The target was a nitroreductase family protein from Bacillales, and the sequence used may represent a single domain of it. The binder, a nanobody (VHH), was modelled against a site formed mainly by a helix near the target's N terminus and a loop near its C terminus.

Target sequence: MRRINNTTKNIKESIDLLETMSNIVNVRHFESRSIPIKTLNLLFEAFSLGPSLANQQPWEIIEIEQEEVRKIVKATLDPFLTVGTTGGQSWLSSSPHVYLIINDLRRAEARIGQVGQVFSTQDTFAALQNLRIYAQIEGVGTSVVREFDTDLLKKELKIPDAYSPVAILAMGYSIDEPEIPPRFTFHEILHKGGVED

Starting nanobody sequence: QVQLQESGGGLVQAGGSLRLSCAASGTNFNRYTYGWYRQAPGKERELVAGILRTGFPLYADSVKSRFTISRDNAKNTVYLQMNSLKPEDTAVYYCAAFRAGRSNLEYWGQGTQVTVSS

Structure prediction before any mutation:
């Protein structure tokens, strides 16, 4: 069992980690070149380190073959219409690496029934964030797509009923420098004793 | 590419104050984290204060409570307010800009001398 290490008194380490986190944005314009396999393995290792309820580790990850990415696109919802796009997030087709993250419903529900699906989804997104932080250190761009028709996605990819799709992950090297949107500071989100109406 | 220019150094008596400035040009100032490093003769360069894009500051224990780092995004400038100066604060002070990513991009200024006399 790994311990949490609280020896981050080195100001440089603190700055480097916070800087890494601050630069994480969804990247949607990727170079065609592949990520080295050693880097991919470390990214998924970082994912696997995520804590979960009762350590149940509900997640499974499907690597989507490039010729199958259109099935992913077909199921995605596009809140931002792209000229020439019919019903999907077509930019996914230009990503060199596409994954579908799913939860095993049997593990998710084993301890607490159907409410376990909510907790396992929360845990899976927390684990996914580990991957995204590590990717930023490696200069790998990431995007997470949650806007999809779950039933259509399961039909297109023949996902068994025992699994529930959680997120689509795209990875690659960014063609451009995506703008980092402004974020609230901790002063704006941390409240003492409660919140006001 | 970022270019950094420090100013505000000089000679001051112990217990005095100085304010260093670091003017940045050549890139989007708001995208970088900034730090002040110092190097005394014969010693390694050490980071004494950093400031994130959000304005959140971090300090080395040796200067905590005496130094204050700030940034003015409208003027593309980073400041280091140094109070209660001690002879051991004597060093060349360097401004640095960096961003984590594909490469560890770091840009450095030329430095400004701070000398604290007893």
């Amino acid at each position: 069992m790994r311990r949490i290490n609280n020896t981050t008194k080195n100001i440089k380490e603190s700055i480097d980690l916070l800087e890494t986190m601050s630069n994480i944005v969804n990247v949607r314009h990727f170079e065609s070149r592949s990520i080295p396999i050693k880097t991919l393995n470390l990214l998924f290792e970082a994912f696997s380190l995520g804590p979960s309820l009762a350590n149940q580790q509900p997640w499974e990850i499907i690597e989507i073959e490039q010729e199958e990415v259109r099935k992913i696109v077909k199921a995605t919802l596009d809140p931002f219409l792209t000229v020439g796009t019919t019903g999907g997030q077509s930019w996914l087709s230009s990503s060199p690496h596409v994954y579908l993250i799913i939860n095993d419903l049997r593990r998710a529900e084993a301890r607490i029934g159907q409410v376990g699906q909510v907790f396992s989804t929360q845990d899976t997104f927390a684990a996914l964030q580990n991957l995204r932080i590590y990717a930023q250190i490696e200069g790998v761009g990431t995007s997470v797509v949650r806007e999809f028709d779950t039933d259509l996605l399961k039909k297109e990819l023949k996902i068994p009923d025992a699994y529930s799709p959680v997120a689509i992950l795209a990875m690659g090297y960014s063609i451009d420098e995506p703008e980092i949107p402004p974020r609230f500071t901790f002063h704006e989100i941390l409240h003492k004793g409660g919140v006001e109406d | 590419q970022v270019q950094l220019q420090e100013s505000g150094g000089g000679l001051v008596q112990a217990g005095g104050s100085l304010r260093l400035s670091c003017a940045a040009s050549g890139t989007n100032f708001n995208r970088y984290t900034y730090g002040w490093y110092r190097q005394a003769p014969g010693k390694e360069r050490e980071l004494v204060a950093g400031i994130l894009r959000t304005g959140f500051p971090l300090y080395a224990d040796s200067v905590k409570s005496r130094f204050t780092i700030s940034r003015d995004n409208a003027k593309n400038t980073v400041y280091l307010q140094m109070n209660s100066l001690k002879p051991e604060d004597t060093a060349v002070y360097y401004c640095a800009a960096f961003r984590a990513g594909r490469s560890n991009l770091e840009y450095w200024g030329q430095g400004t001398q701070v000398t604290v006399s007893s």

Residues were numbered sequentially along each chain, not by an antibody scheme. All structures and binding outcomes described here came from computation, and none was measured.

In the starting model, binder L47, L52, L58 and F98 covered the stretch of helix bearing target I11, I15 and L18. Binder T33 and R53 hydrogen-bonded to target E19 and S22, respectively, while salt bridges joined binder R31 and R99 to target E177, and binder E106 to target K12. Each variant was built on the best design so far, termed the reference, and compared with it.

## Variant 1: A100N

Binder A100, in CDR3, rested against target T20. With asparagine in its place, the design ranked better and became the reference. N100 hydrogen-bonded to target D16 and, through its backbone, to E19. The larger side chain probably helped by reaching a part of the helix that alanine had left unengaged.

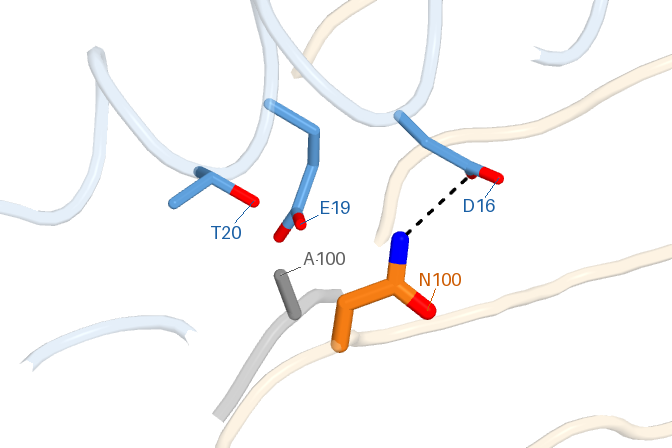
A100N is shown with target D16, E19 and T20, with the old side chain gray, the new one orange and target residues blue. Dashes in these pictures mark polar contacts in a single prediction; a bond that most other predictions lack is treated as absent in the text.

## Variant 2: R53M/F98T/R102N

Binder R53, in CDR2, hydrogen-bonded to target S22 and N23 and lay against I180. In CDR3, F98 touched target I15, while R102 had no consistent partner. The triple substitution weakened the modelled interaction and was discarded.

M53 kept only the I180 contact, T98 merely grazed target E19, and binder N100 lost its bond to D16. A new hydrogen bond from N102 to the backbone of target S174 apparently could not offset these losses.

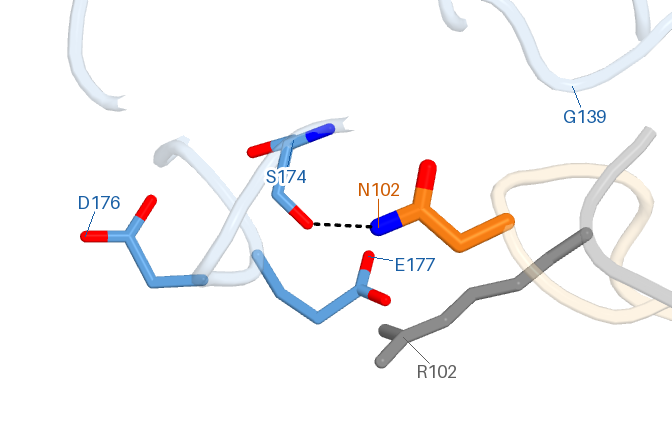
R102N is shown with target G139, S174, D176 and E177.

## Variant 3: F98W

Binder F98, which leaned on target I15, was enlarged to tryptophan. This substitution was predicted to stabilize the complex and was carried forward. W98 lay against target K12 and hydrogen-bonded to D16. Binder N100 also gained packing against D16 and E19, and E106 regained its salt bridge with K12. The indole probably suited this spot because it offers both a broad face for the lysine's aliphatic chain and an NH donor for the aspartate.

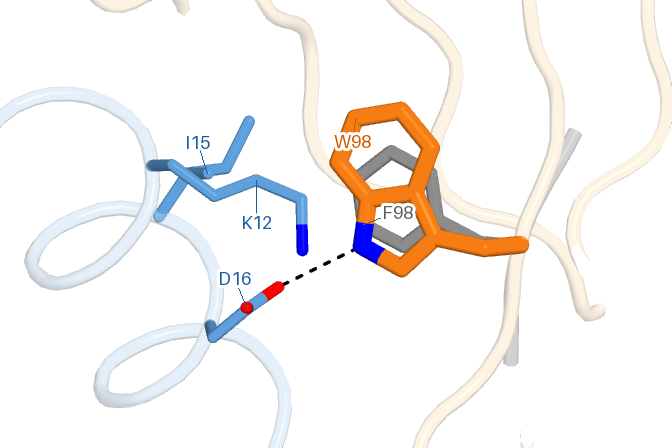
F98W is shown with target K12, I15 and D16.

## Variant 4: I51M

Methionine replaced binder I51, a CDR2 residue in marginal contact with target I15. The variant ranked about the same, so the reference stood. M51 was equally peripheral. Elsewhere, binder R102 reached target E31 and G139 but approached the like-charged target R33, while the N100 packing and E106 salt bridge disappeared. These shifts may have cancelled out.

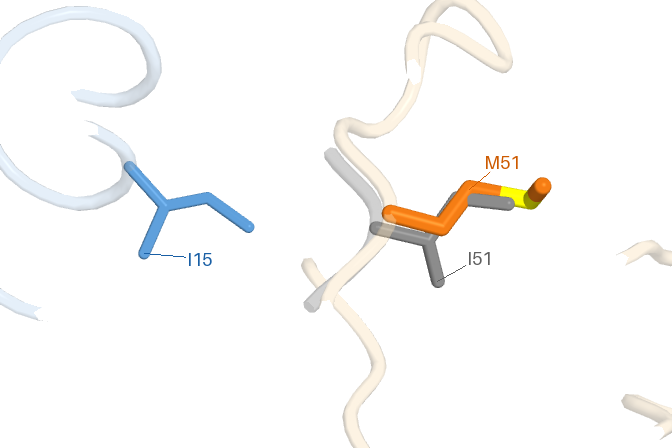
I51M is shown with target I15.

## Variant 5: T33S/L58Q/Y59P

Binder T33, in CDR1, contacted target I15. In CDR2, L58 covered target S14, I15 and L18, and Y59 brushed I11. With all three replaced, the design ranked far worse and was dropped. It could not be placed reliably on the target, leaving its contacts unknown. A polar glutamine over the hydrophobic patch or a proline distorting the binder strand could plausibly have contributed.

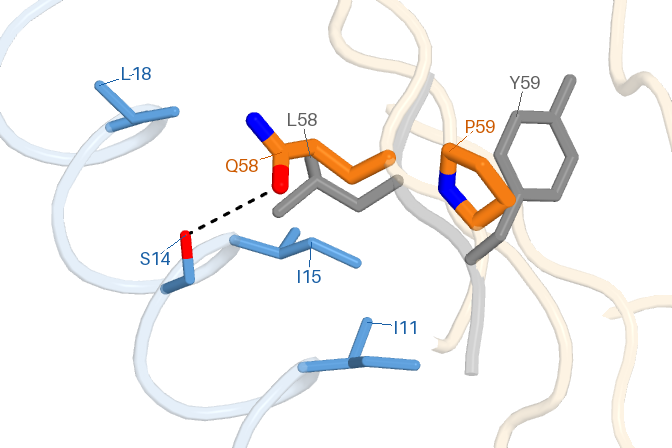
L58Q/Y59P is shown with target I11, S14, I15 and L18.

## Variant 6: R53T/R102N

In the reference model, binder R53 contacted target S22, N23 and I180, and R102 formed a salt bridge with target E177. Replacing both arginines left the modelled interaction essentially unchanged, and the pair was not adopted.

T53 packed against target E19 and hydrogen-bonded to it, whereas N102 found no lasting partner and binder N100 lost hydrogen bonds to D16 and E19. The new hold on E19 may have compensated for the losses.

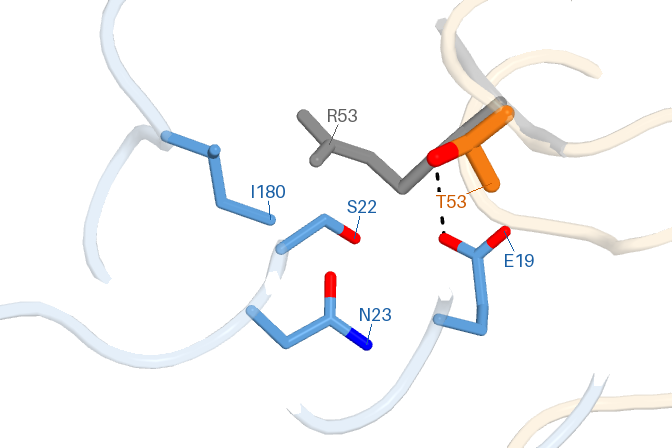
R53T is shown with target E19, S22, N23 and I180.

## Variant 7: N28D/W98F/N100A

This variant changed binder N28, a CDR1 residue at the fringe of target E177, and reverted W98 and N100, which together engaged target K12, D16 and E19. It was expected to be a much weaker binder and was rejected.

D28 made no persistent contact, and F98 only skimmed K12 and E19. Although A100 contacted target E19 and N23, and binder T33 gained a bond to E19, neither reverted residue held D16. That loss was a likely cause, consistent with variants 1 and 3.

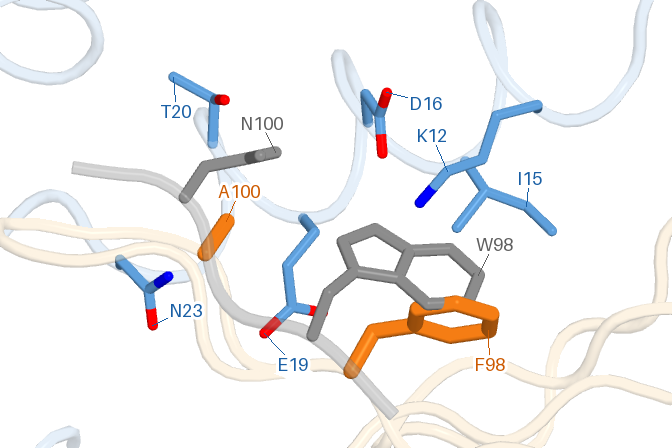
W98F/N100A is shown with target K12, I15, D16, E19, T20 and N23.

## Variant 8: Y34L/N100T

Binder Y34, in CDR1, had no regular contact with the target, whereas N100 packed and hydrogen-bonded against target D16 and E19. The double substitution strengthened the modelled interaction, giving a new reference.

L34 also stayed out of the interface. T100 preserved the packing and the bonds to E19, and bonded to target T20 instead of D16, while binder E106 lost its salt bridge. A compact, branched side chain may have fitted the helix better, although its effect was not separated from that of Y34L.

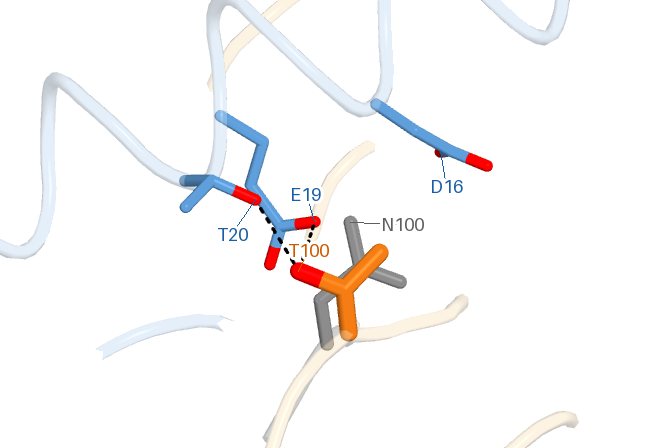
N100T is shown with target D16, E19 and T20.

## Variant 9: T33R/W98D

Charges were introduced at binder T33, which touched target I15, and W98, which engaged target K12 and D16. The pair was predicted to destabilize the complex greatly and was not kept. No credible binding geometry emerged. Aspartate would be expected to repel D16 and forfeit the indole's packing, and arginine may have been too large beside I15.

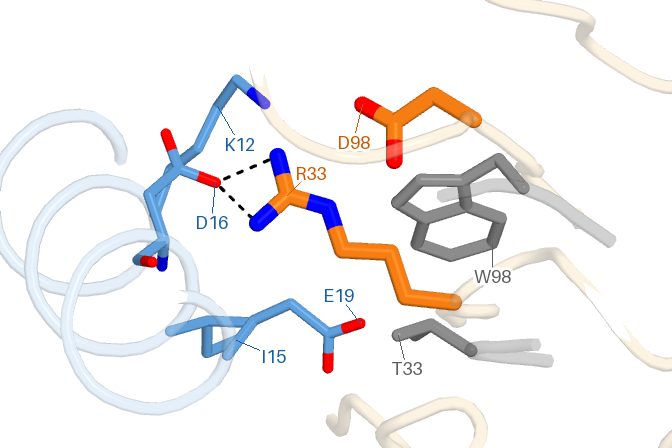
T33R/W98D is shown with target K12, I15, D16 and E19.

## Variant 10: R31A/F56I/R99Y

Binder R31 (CDR1) and R99 (CDR3) both formed salt bridges with target E177, and R31 also bonded to the backbone of E177 and P178. Binder F56 (CDR2) lay against target L18 and F186. The variant replacing all three ranked worse and was set aside.

None of the new residues held a contact, and binder K64 came near the like-charged target K9. Losing both the attraction to the loop and the aromatic packing probably explained the decline.

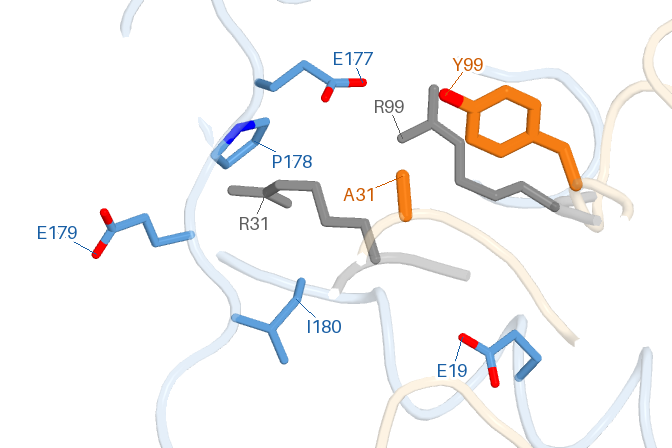
R31A/R99Y is shown with target E19, E177, P178, E179 and I180.

## Variant 11: G50V/W98Q

Binder G50, in CDR2, lightly touched target I11 and I15, while W98 contacted target K12 and D16. On their replacement, the modelled interaction became far weaker, and the reference was retained. The nanobody's placement was too uncertain to assign contacts. Valine may have crowded the helix where glycine left room, and glutamine lacks the indole's broad surface.

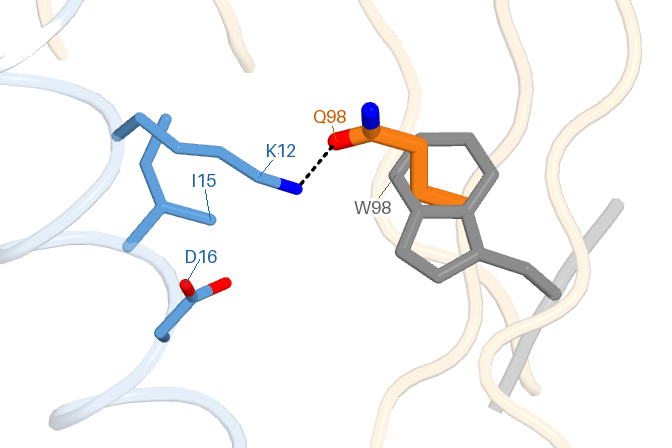
W98Q is shown with target K12, I15 and D16.

## Variant 12: R31P/F56A/L58H

These substitutions removed binder R31 from target E177 and P178, F56 from target L18 and F186, and L58 from target S14, I15 and L18. The design was expected to be a weaker binder and was discarded.

P31 scarcely reached E177, A56 lost contact, and H58 retained only I15. Binder R53 gained a salt bridge with E177, which seemingly did not make up for the missing arginine and the thinner hydrophobic cover.

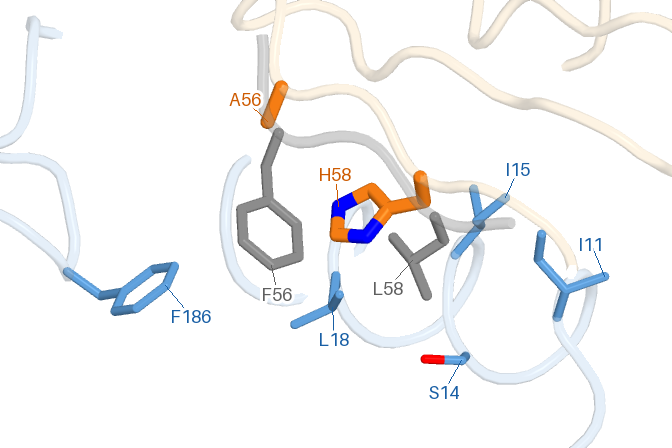
F56A/L58H is shown with target I11, S14, I15, L18 and F186.

## Variant 13: T33I/T54I/T100V

Three binder threonines became aliphatic residues. T33 had touched target I15, T54 in CDR2 had no settled partner, and T100 had engaged target D16, E19 and T20. The combination was predicted to stabilize the complex and became the reference.

I33 spanned I15 and E19, I54 grazed target S22 and I180, and V100 kept the packing on D16 and E19 without hydrogen bonds. Binder R53 gained packing, a backbone hydrogen bond and a salt bridge with E19, although it and R31 lost bonds to the target backbone. Closer enclosure of E19 may have outweighed those losses, but no substitution could be credited individually.

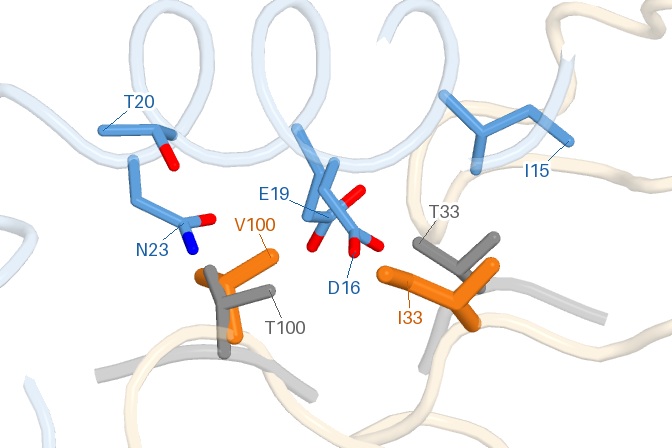
T33I/T100V is shown with target I15, D16, E19, T20 and N23.

## Variant 14: R31E/G50L

Binder R31 now simply rested on target E177, and G50 sat just within reach of target I15. With glutamate and leucine at these positions, the design ranked far worse and was dropped. The model gave no dependable docking arrangement. Repulsion from E177 and crowding near I15 were both plausible, the latter echoing variant 11.

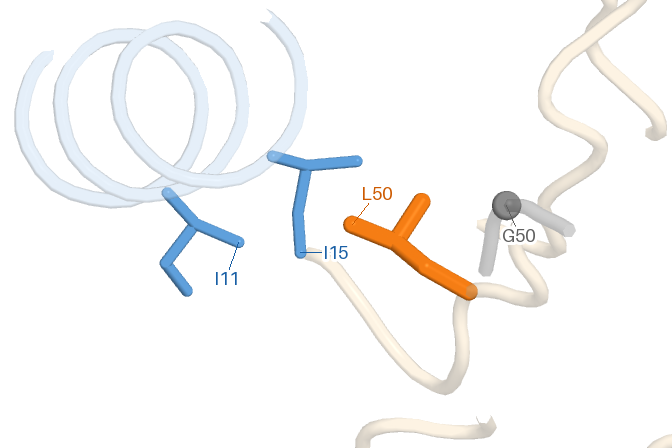
G50L is shown with target I11 and I15.

## Variant 15: I33L/R53K

Conservative substitutions were made at binder I33, which covered target I15 and E19, and R53, which held target E19 and N23. The modelled interaction became weaker, so neither was kept. L33 and K53 reproduced the contacts of their predecessors, which therefore did not explain the result.

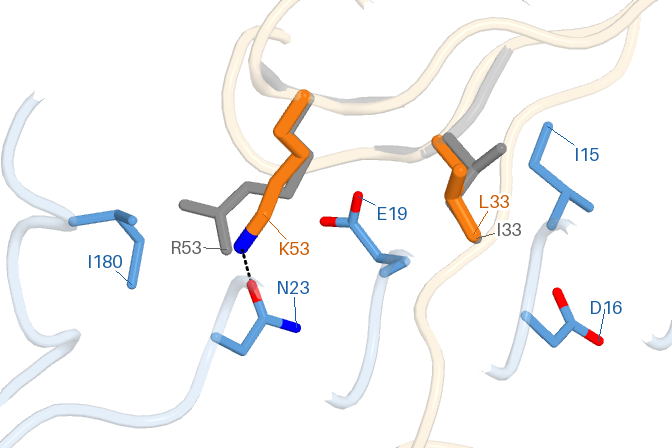
I33L/R53K is shown with target I15, D16, E19, N23 and I180.

## Variant 16: L34Y/R102P

Binder L34 was returned to tyrosine and R102 became proline; neither had a stable target contact in the reference. This design was expected to be a stronger binder and was adopted.

Y34 remained outside the interface, but P102 nestled against target E138 and G139, and binder E106 recovered its salt bridge with target K12. Proline may have added packing while stiffening CDR3, although a contribution from Y34 could not be excluded.

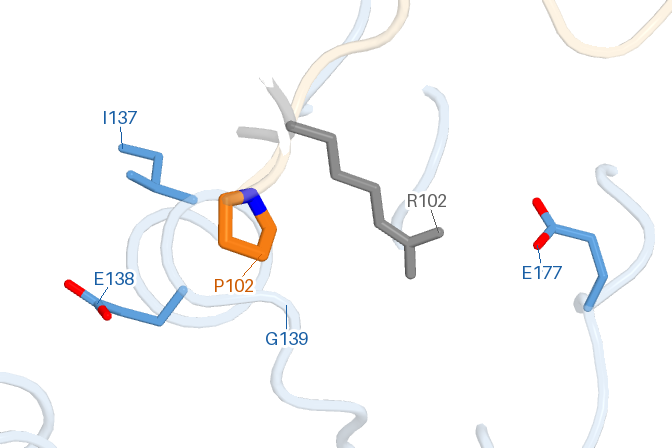
R102P is shown with target I137, E138, G139 and E177.

## Variant 17: R53N/I54W

Asparagine replaced binder R53, the partner of target E19 and N23, and tryptophan replaced I54, which skirted target S22 and I180. The pair was predicted to destabilize the complex substantially and was rejected.

W54 packed against target L18 and S22, and binder R31 regained its salt bridge with E177. However, N53 made only glancing contacts, and binder L58 parted from target S14. The lost hold on E19, or displacement by the bulky indole, may have been responsible.

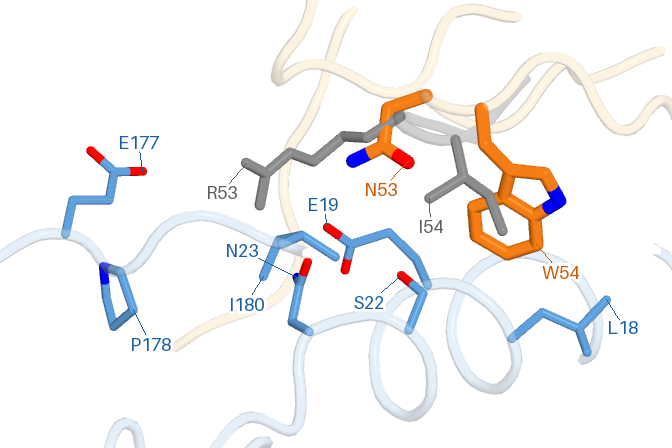
R53N/I54W is shown with target L18, E19, S22, N23, E177, P178 and I180.

## The resulting design and the target's preferences

Variant 16 was the best design overall. It carried T33I/T54I/F98W/A100V/R102P relative to the starting nanobody, ranked far better than that design, and had a confidently predicted interface.

Final nanobody sequence: QVQLQESGGGLVQAGGSLRLSCAASGTNFNRYIYGWYRQAPGKERELVAGILRIGFPLYADSVKSRFTISRDNAKNTVYLQMNSLKPEDTAVYYCAAWRVGPSNLEYWGQGTQVTVSS

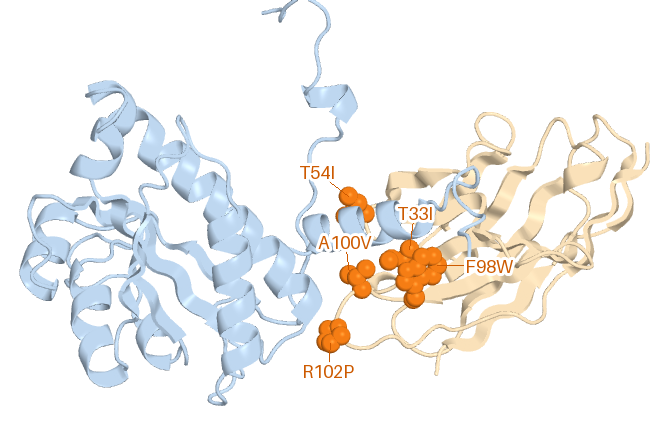
The whole final complex is shown with the target pale blue, the binder pale orange and side chains that differ from the start as orange spheres.

The predictions favored hydrophobic cover over target I11, I15 and L18, supplied by binder I33, L47, L52, F56 and L58. The clearest preference, isolated by a single substitution, was for tryptophan at binder position 98, against target K12 and D16. Position 100 favored a modest side chain reaching D16 and E19, with no strict need for hydrogen bonds. Binder R53 held target E19 and N23, although threonine, which also engaged E19, was tolerated in one combination. At the edges, the best model placed binder R31 and R99 beside target E177, P102 against target E138 and G139, and E106 opposite target K12.

The predictions disfavored designs that enlarged binder G50, made L58 polar, shrank F56 or W98, or placed acidic residues opposite target D16 or E177. Most of these changes were tested only in combination, so their individual costs remained uncertain.